The target is ribosomal protein S18 acetylase RimI from Alkalimonas.

Target sequence: MVILSMLTASALNFHLTLPGLAVRQATEADQEFLLALYAATRQDLQQLQLPPAQAEHLITMQYQAQYSGYRQQYPKACSLIIEYANCGIGRILLDTANTNIRLIDIALLPDHRRQGYARACIRALQDFAVQRNKPVQLSVYQDNIAAHTLYLELGFSPIQSSPPFLSLCWLPTATGGL

Starting minibinder sequence: MKKKKKKKKQKKIPLLLKVLIDFYLEVRKNFPFGEDEEPKEKGLENLIKLLEEYADFVVEIIKEIKNE

Predicted structure:
Amino acid sequence: MVILSMLTASALNFHLTLPGLAVRQATEADQEFLLALYAATRQDLQQLQLPPAQAEHLITMQYQAQYSGYRQQYPKACSLIIEYANCGIGRILLDTANTNIRLIDIALLPDHRRQGYARACIRALQDFAVQRNKPVQLSVYQDNIAAHTLYLELGFSPIQSSPPFLSLCWLPTATGGL
Amino acid sequence: MKKKKKKKKQKKIPLLLKVLIDFYLEVRKNFPFGEDEEPKEKGLENLIKLLEEYADFVVEIIKEIKNE
């Protein structure tokens, strides 16, 4: 499975067309960054203004639960650090081993959002999916309007509603560009 | 002044309960339950354990707020 992660990162990099943007395989050395990235996505915890030790404990428990549940459900998933100008700015999490490609998670640090980086990564994933003739599937929280809008703009279509989540799918042969 | 601080801290209790709900939703995102889908048994057991630990810690914080 190490080889699968390496090949996936290489294939995505081939399709990434935004200068300075790349992905690489995550390693154990990235765990502190990934915890910080998770914490940056949880502004609800920051609003509580808890004592720092309590806030850190809650964030760590949430991260461990996501990591543990994720490793159990997708043991072959590829965890890829998104880099801009050789600096980690996010993470993309993919399961490519089945008949469908699942985009399990994509996250960027707040300062690197709305710069086209997520769009570029998802476009590269779509090109990767075309080469392998596999649909791309994901779930998005229905209140995440920005992510939902982006996926619809990129040609994802709804396939199931399980409130509060929506499942979306993108078919590699359903391109409107040709 | 002391009563106002106690009232302000107790306003955090609904937000802490929302944090529990959001934690459950974050975890559920990776374990979609459909009619014919079953979660992996080992992963579910670990998840339940983590959910219990998280809930216990949040309840502990709430008890601290109420006992001040």

All structures and outcomes here are computed rather than measured, so every statement about binding is a prediction.

The first trial replaces E with W at position 53, in the binder's second helix, where the glutamate only grazes the target's M61. Predicted binding is reduced, and the variant has no reliable docked pose. A bulky indole may fit poorly at this edge of the interface, so the starting design remains the running best.

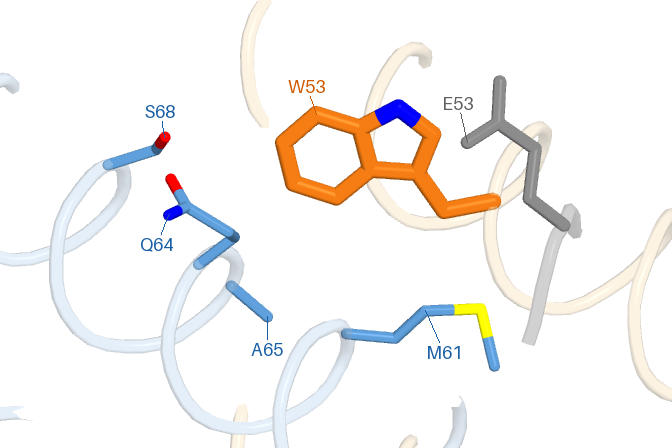
E to W at position 53 near the target's M61, Q64, A65 and S68, with the old side chain gray, the new one orange and target residues blue. Dashes in these pictures mark polar contacts in a single prediction; some don't hold up in repeat predictions, and the text doesn't count them.

The next trial pairs L to F at position 15 with F to Y at position 23, both in the first helix. L15 rests on the target's L48, and F23 on its Q62 and A65. Computed binding goes down, with no dependable placement for the binder. Either the larger ring at 15 or the added hydroxyl at 23 could disturb the packing, and neither is kept.

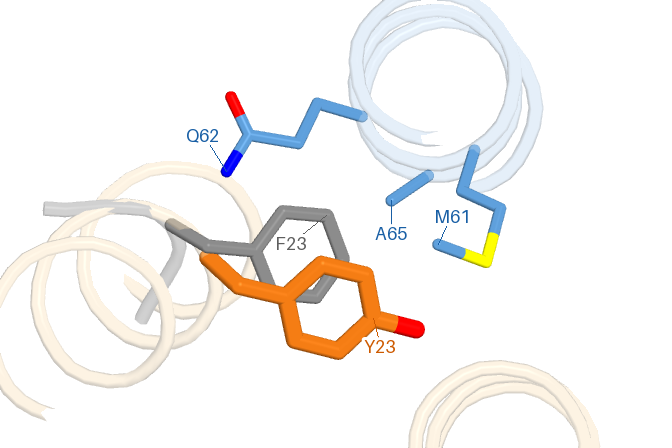
F to Y at position 23, with the target's M61, Q62 and A65.

Trial 3 combines E to M at position 26, in the first helix, with E to H at position 64, in the second. These glutamates hydrogen-bond to the target's Q66 and Q54, respectively. The pair is expected to reduce affinity and is dropped. The pose becomes uncertain, perhaps because carboxylates suit these glutamine amides better, though the two effects cannot be separated.

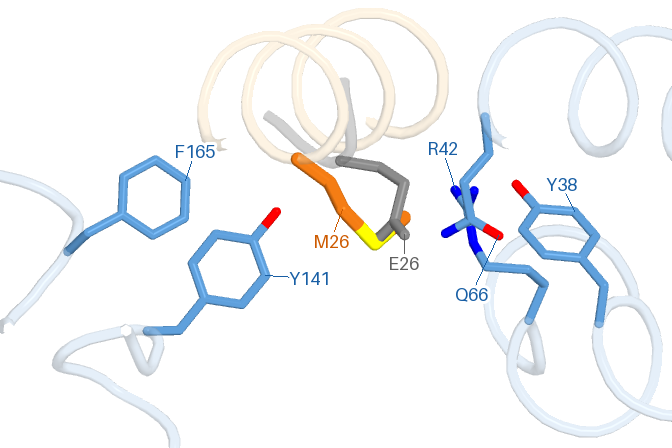
E to M at position 26, with target residues including R42, Q66 and Y141.

Trial 4 makes K to G at position 29 and G to L at position 43. K29, in the first helix, forms a salt bridge with the target's D105 and lies against its F165, while G43, in the loop, just brushes the target's Q72. The modelled interface deteriorates and no clear pose emerges. Glycine removes the lysine's contacts and tends to loosen a helix, while leucine restricts a flexible loop, so either could be responsible.

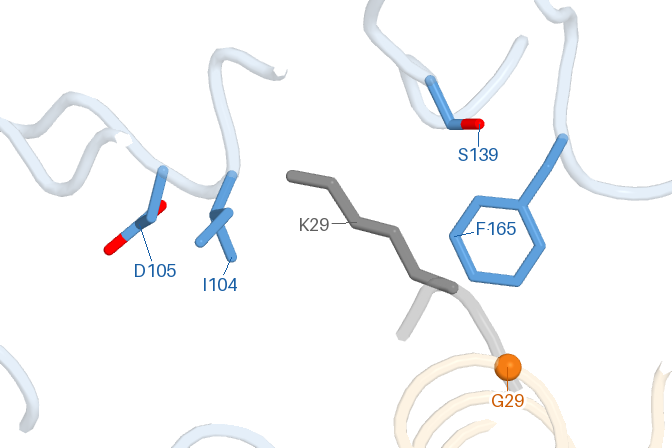
K to G at position 29, with the target's I104, D105, S139 and F165.

In trial 5, F to M at position 31 alters a loop residue that sits against the target's G69. Predicted binding is essentially unchanged. The methionine makes only glancing contact with the target's Q73, and the binder's K12 gains packing against the target's L48. The ring seems dispensable, but with no clear gain, F31 stays.

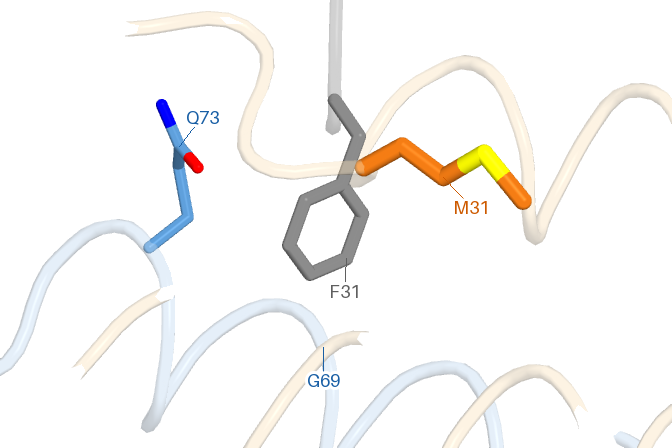
F to M at position 31, with the target's G69 and Q73.

Trial 6 tests F to L at position 23 alone, replacing the ring that covers the target's Q62 and A65. Computed binding falls, and the binder cannot be placed with confidence. Leucine is still hydrophobic, so this patch probably needs the reach or flat face of phenylalanine.

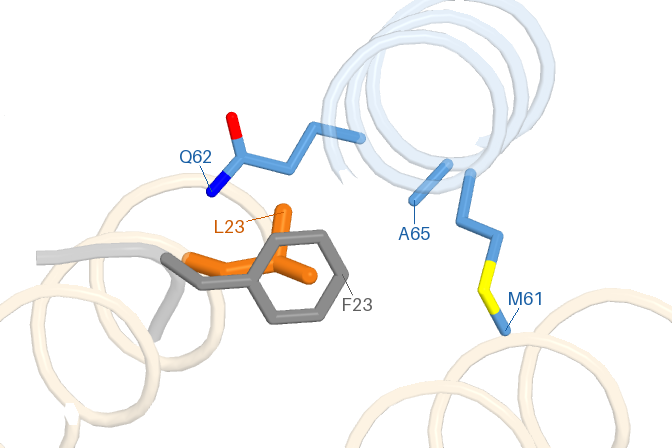
F to L at position 23, with the target's M61, Q62 and A65.

Trial 7 is L to Y at position 16, where the first helix meets the target's L48 and L50. This replacement is expected to reduce affinity, and it leaves the pose unresolved. A longer ring with a polar tip may be a poor partner for these leucines. The starting design is still the running best.

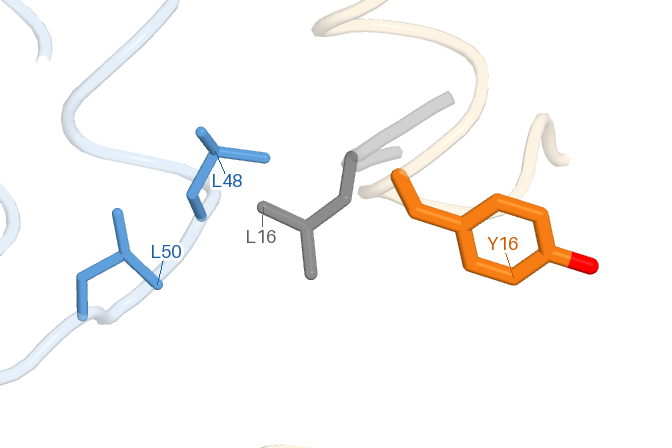
L to Y at position 16, with the target's L48 and L50.

Trial 8 brings together R to W at position 28 and F to Y at position 57. R28, in the first helix, hydrogen-bonds to the backbone of the target's P163 and leans on its F165. F57, in the second, lies against the target's Q54, H57, L58 and M61. The modelled interface improves, and this becomes the running best.

W28 keeps the contact with F165, and Y57 keeps the same neighbours. Elsewhere the binder's V19 reaches the target's D44, K29 and N30 gain backbone hydrogen bonds to the target's S139 and Y74, and E26 loses its bond to the target's Q66. Aromatic packing on F165 is a plausible benefit, but neither replacement can be credited alone.

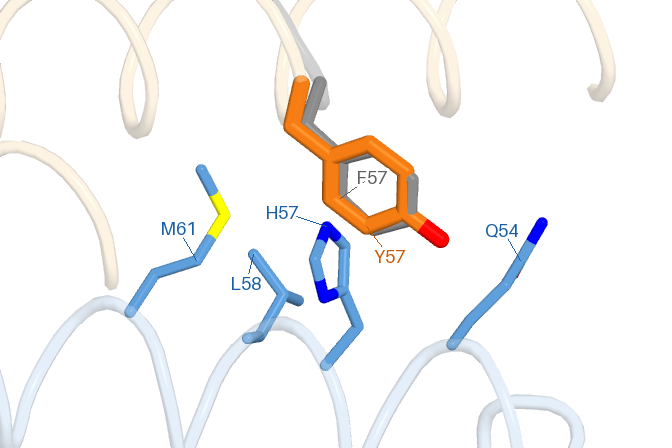
F to Y at position 57, with the target's Q54, H57, L58 and M61.

Trial 9 joins N to M at position 30 with G to L at position 43. N30, at the end of the first helix, packs against the target's Y74, makes a backbone hydrogen bond to it, and also bonds to the target's R102 and the backbone of its I104. G43 lightly touches the target's Q72. Predicted binding is sharply reduced, with no trustworthy pose, and both are discarded. The lost polar side chain could matter, although leucine at 43 has now appeared in two unfavorable pairs.

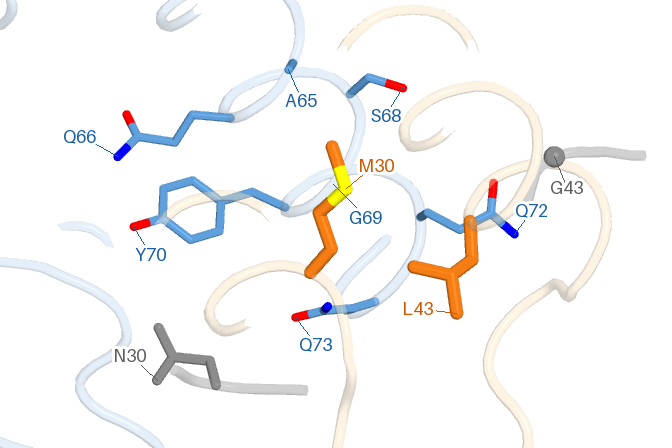
N to M at position 30 and G to L at position 43, overlaid on the earlier design's pose, with target residues including Q66, G69, Y70 and Q72.

In trial 10, V to R at position 19 changes a first-helix residue nestled against the target's D44 and L45. Computed binding drops steeply, and no convincing pose remains. Arginine might in principle pair with D44, but a long, charged side chain probably cannot fit where the compact valine does.

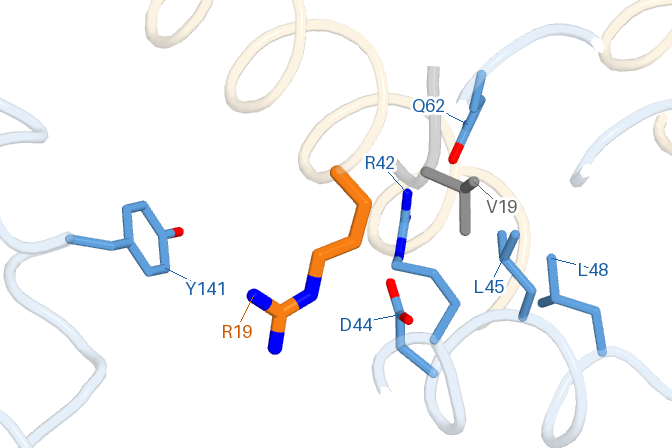
V to R at position 19, with target residues including R42, D44, L45 and L48.

Trial 11 makes E to T at position 35, a loop residue in contact with the target's N98. Predicted binding is improved, and T35 joins the running best. The threonine lies against the target's Q73 instead, while the binder's K29 loses its backbone bond to the target's S139 and F33 leaves the target's R102. A shorter, neutral side chain may let the loop settle differently, though the contacts alone do not explain the gain.

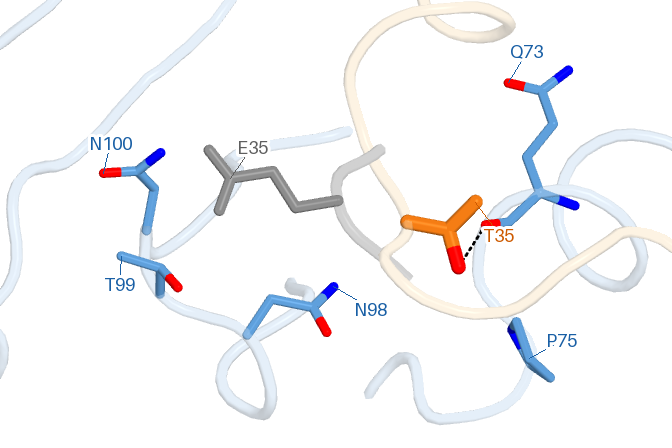
E to T at position 35, with target residues including Q73, P75 and N98.

Trial 12 tries L to F at position 50, where the second helix rests on the target's A65. The modelled interface deteriorates markedly. Phenylalanine still touches A65, and the binder's K40 gains contact with the target's Q73, but K12, P39 and L47 lose their respective contacts with the target's L48 backbone, Q72 and G69. Such scattered losses suggest that the ring shifts the binder's seating, and L50 stays.

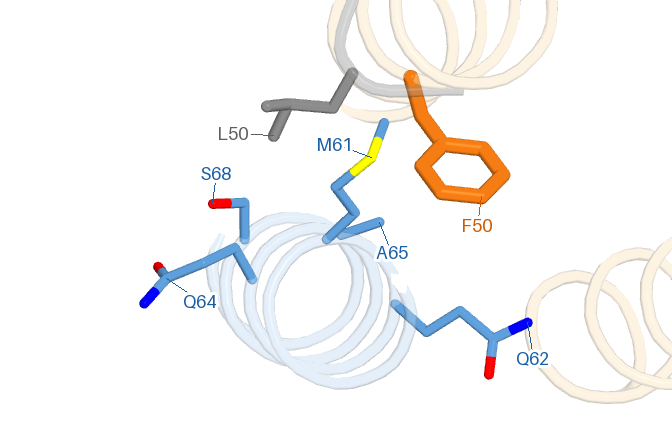
L to F at position 50, with target residues including M61, Q64 and A65.

Trial 13 is P to I at position 39, in the loop, where proline packs against the target's Q72. It is expected to reduce affinity substantially. Isoleucine hardly reaches Q72, the binder's K12 loses its bonds to the backbone of the target's L48 and Q49, and F23 loses contact with the target's Q66. Proline's constrained backbone may help hold the loop in shape, and it is retained.

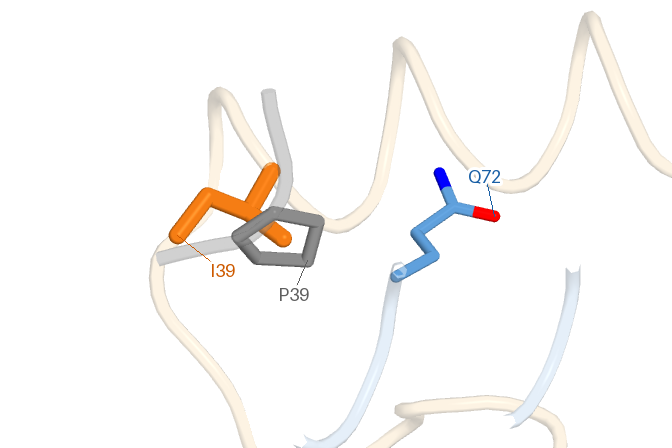
P to I at position 39, with the target's Q72.

Trial 14 makes Y to F at position 54. This second-helix tyrosine lies across the target's L58, M61 and Q62 and hydrogen-bonds to Q62. Computed binding goes down sharply, leaving the pose uncertain. Only the hydroxyl is removed, so its bond to Q62 is probably an important anchor.

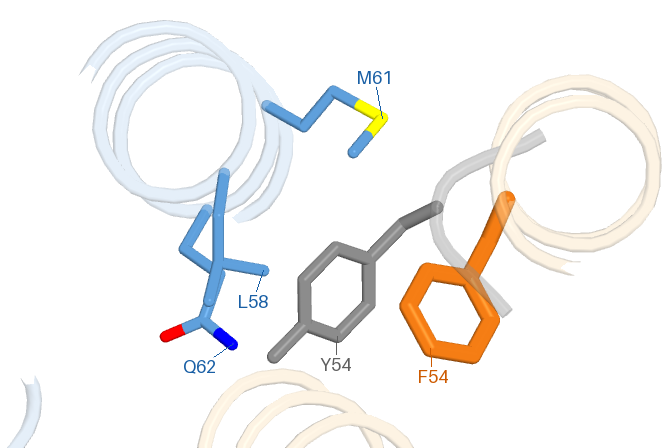
Y to F at position 54, with the target's L58, M61 and Q62.

Trial 15 tests N to M at position 30 with G43 left in place. In the running best, the asparagine now makes just a backbone hydrogen bond to the target's Y74. The replacement is expected to enhance affinity and is carried forward.

Methionine keeps that bond and packs against the target's Q66, G69 and Y70, apparently filling space that asparagine leaves open. The binder's W28 picks up packing on the target's F165, and G34 and K40 gain backbone bonds to the target's S167 and Q73, while F23 and P39 lose contact with the target's Q66 and Q72. This casts suspicion on leucine at 43 in trial 9, although position 35 has also changed since then.

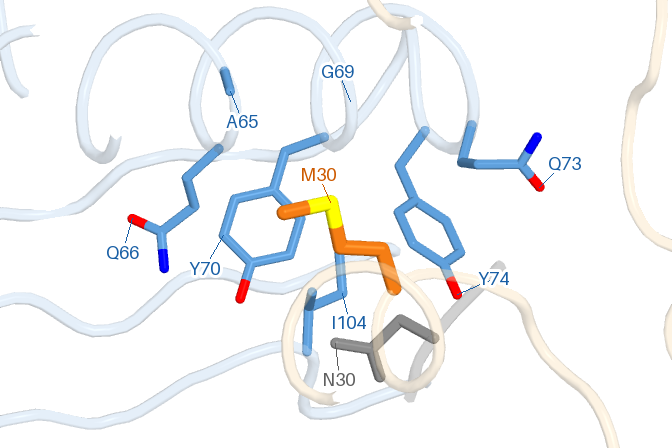
N to M at position 30, with target residues including Q66, G69, Y70 and Y74.

Trial 16 makes L to I at position 50, where the binder's leucine now contacts the target's Q64 and A65. Predicted binding is greatly reduced, so leucine stays. Isoleucine touches the same residues. The binder's W28 gains contact with the target's P164 and K29 forms a salt bridge with its D105, but K29 comes off the target's S139 and K40 loses its backbone bond to the target's Q72. Since phenylalanine also fares badly here, the site seems to need leucine's particular shape.

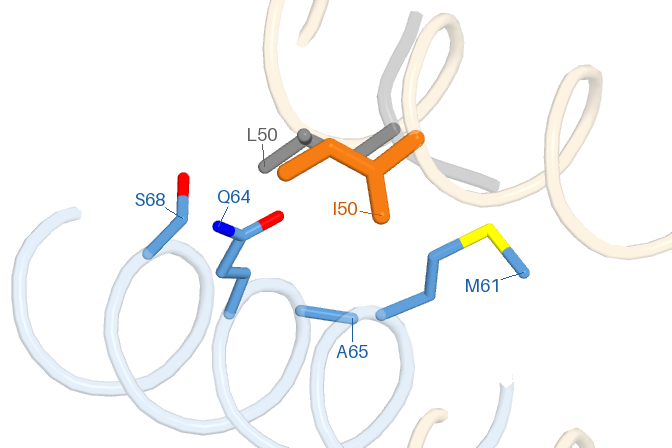
L to I at position 50, with the target's M61, Q64, A65 and S68.

The best design overall comes from trial 15 and carries R to W at position 28, N to M at position 30, E to T at position 35 and F to Y at position 57. Its predicted binding is far better than the starting design's, and its interface is modelled with confidence.

Final sequence: MKKKKKKKKQKKIPLLLKVLIDFYLEVWKMFPFGTDEEPKEKGLENLIKLLEEYADYVVEIIKEIKNE

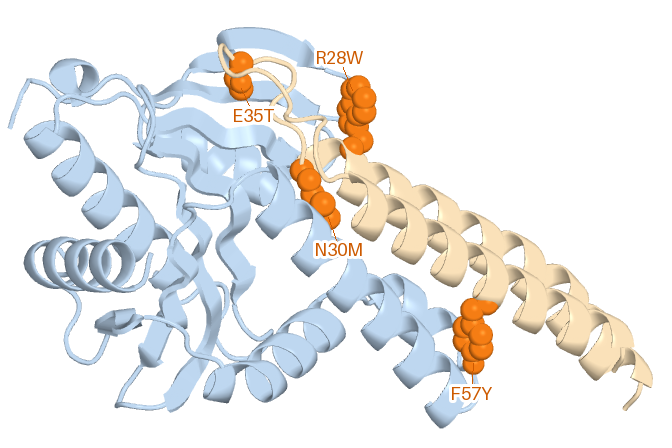
The whole final complex, with the target pale blue, the binder pale orange and side chains that differ from the start as orange spheres.

Against this target, the predictions favor closely fitted, mostly hydrophobic side chains on both binder helices. On the first, that means leucines at 15 and 16 against the target's L48, a compact valine at 19 against its D44 and L45, phenylalanine at 23 over its Q62 and A65, and methionine at 30 along its Q66, G69 and Y70. On the second, they favor leucine at 50 and a tyrosine at 54 that can hydrogen-bond to the target's Q62. W28 on the target's F165 and Y57 beside its H57, L58 and M61 are supported only as a pair.

The binder's loop contributes backbone hydrogen bonds to the target's Q72, Q73 and S167, and does best in the models with threonine at 35 and proline at 39. Position 31 tolerates either phenylalanine or methionine, and glycine is the cautious choice at 43. The predictions argue against large rings at 16, 50 and 53, arginine at 19, leucine at 23, isoleucine at 39 or 50, and removing the hydroxyl at 54.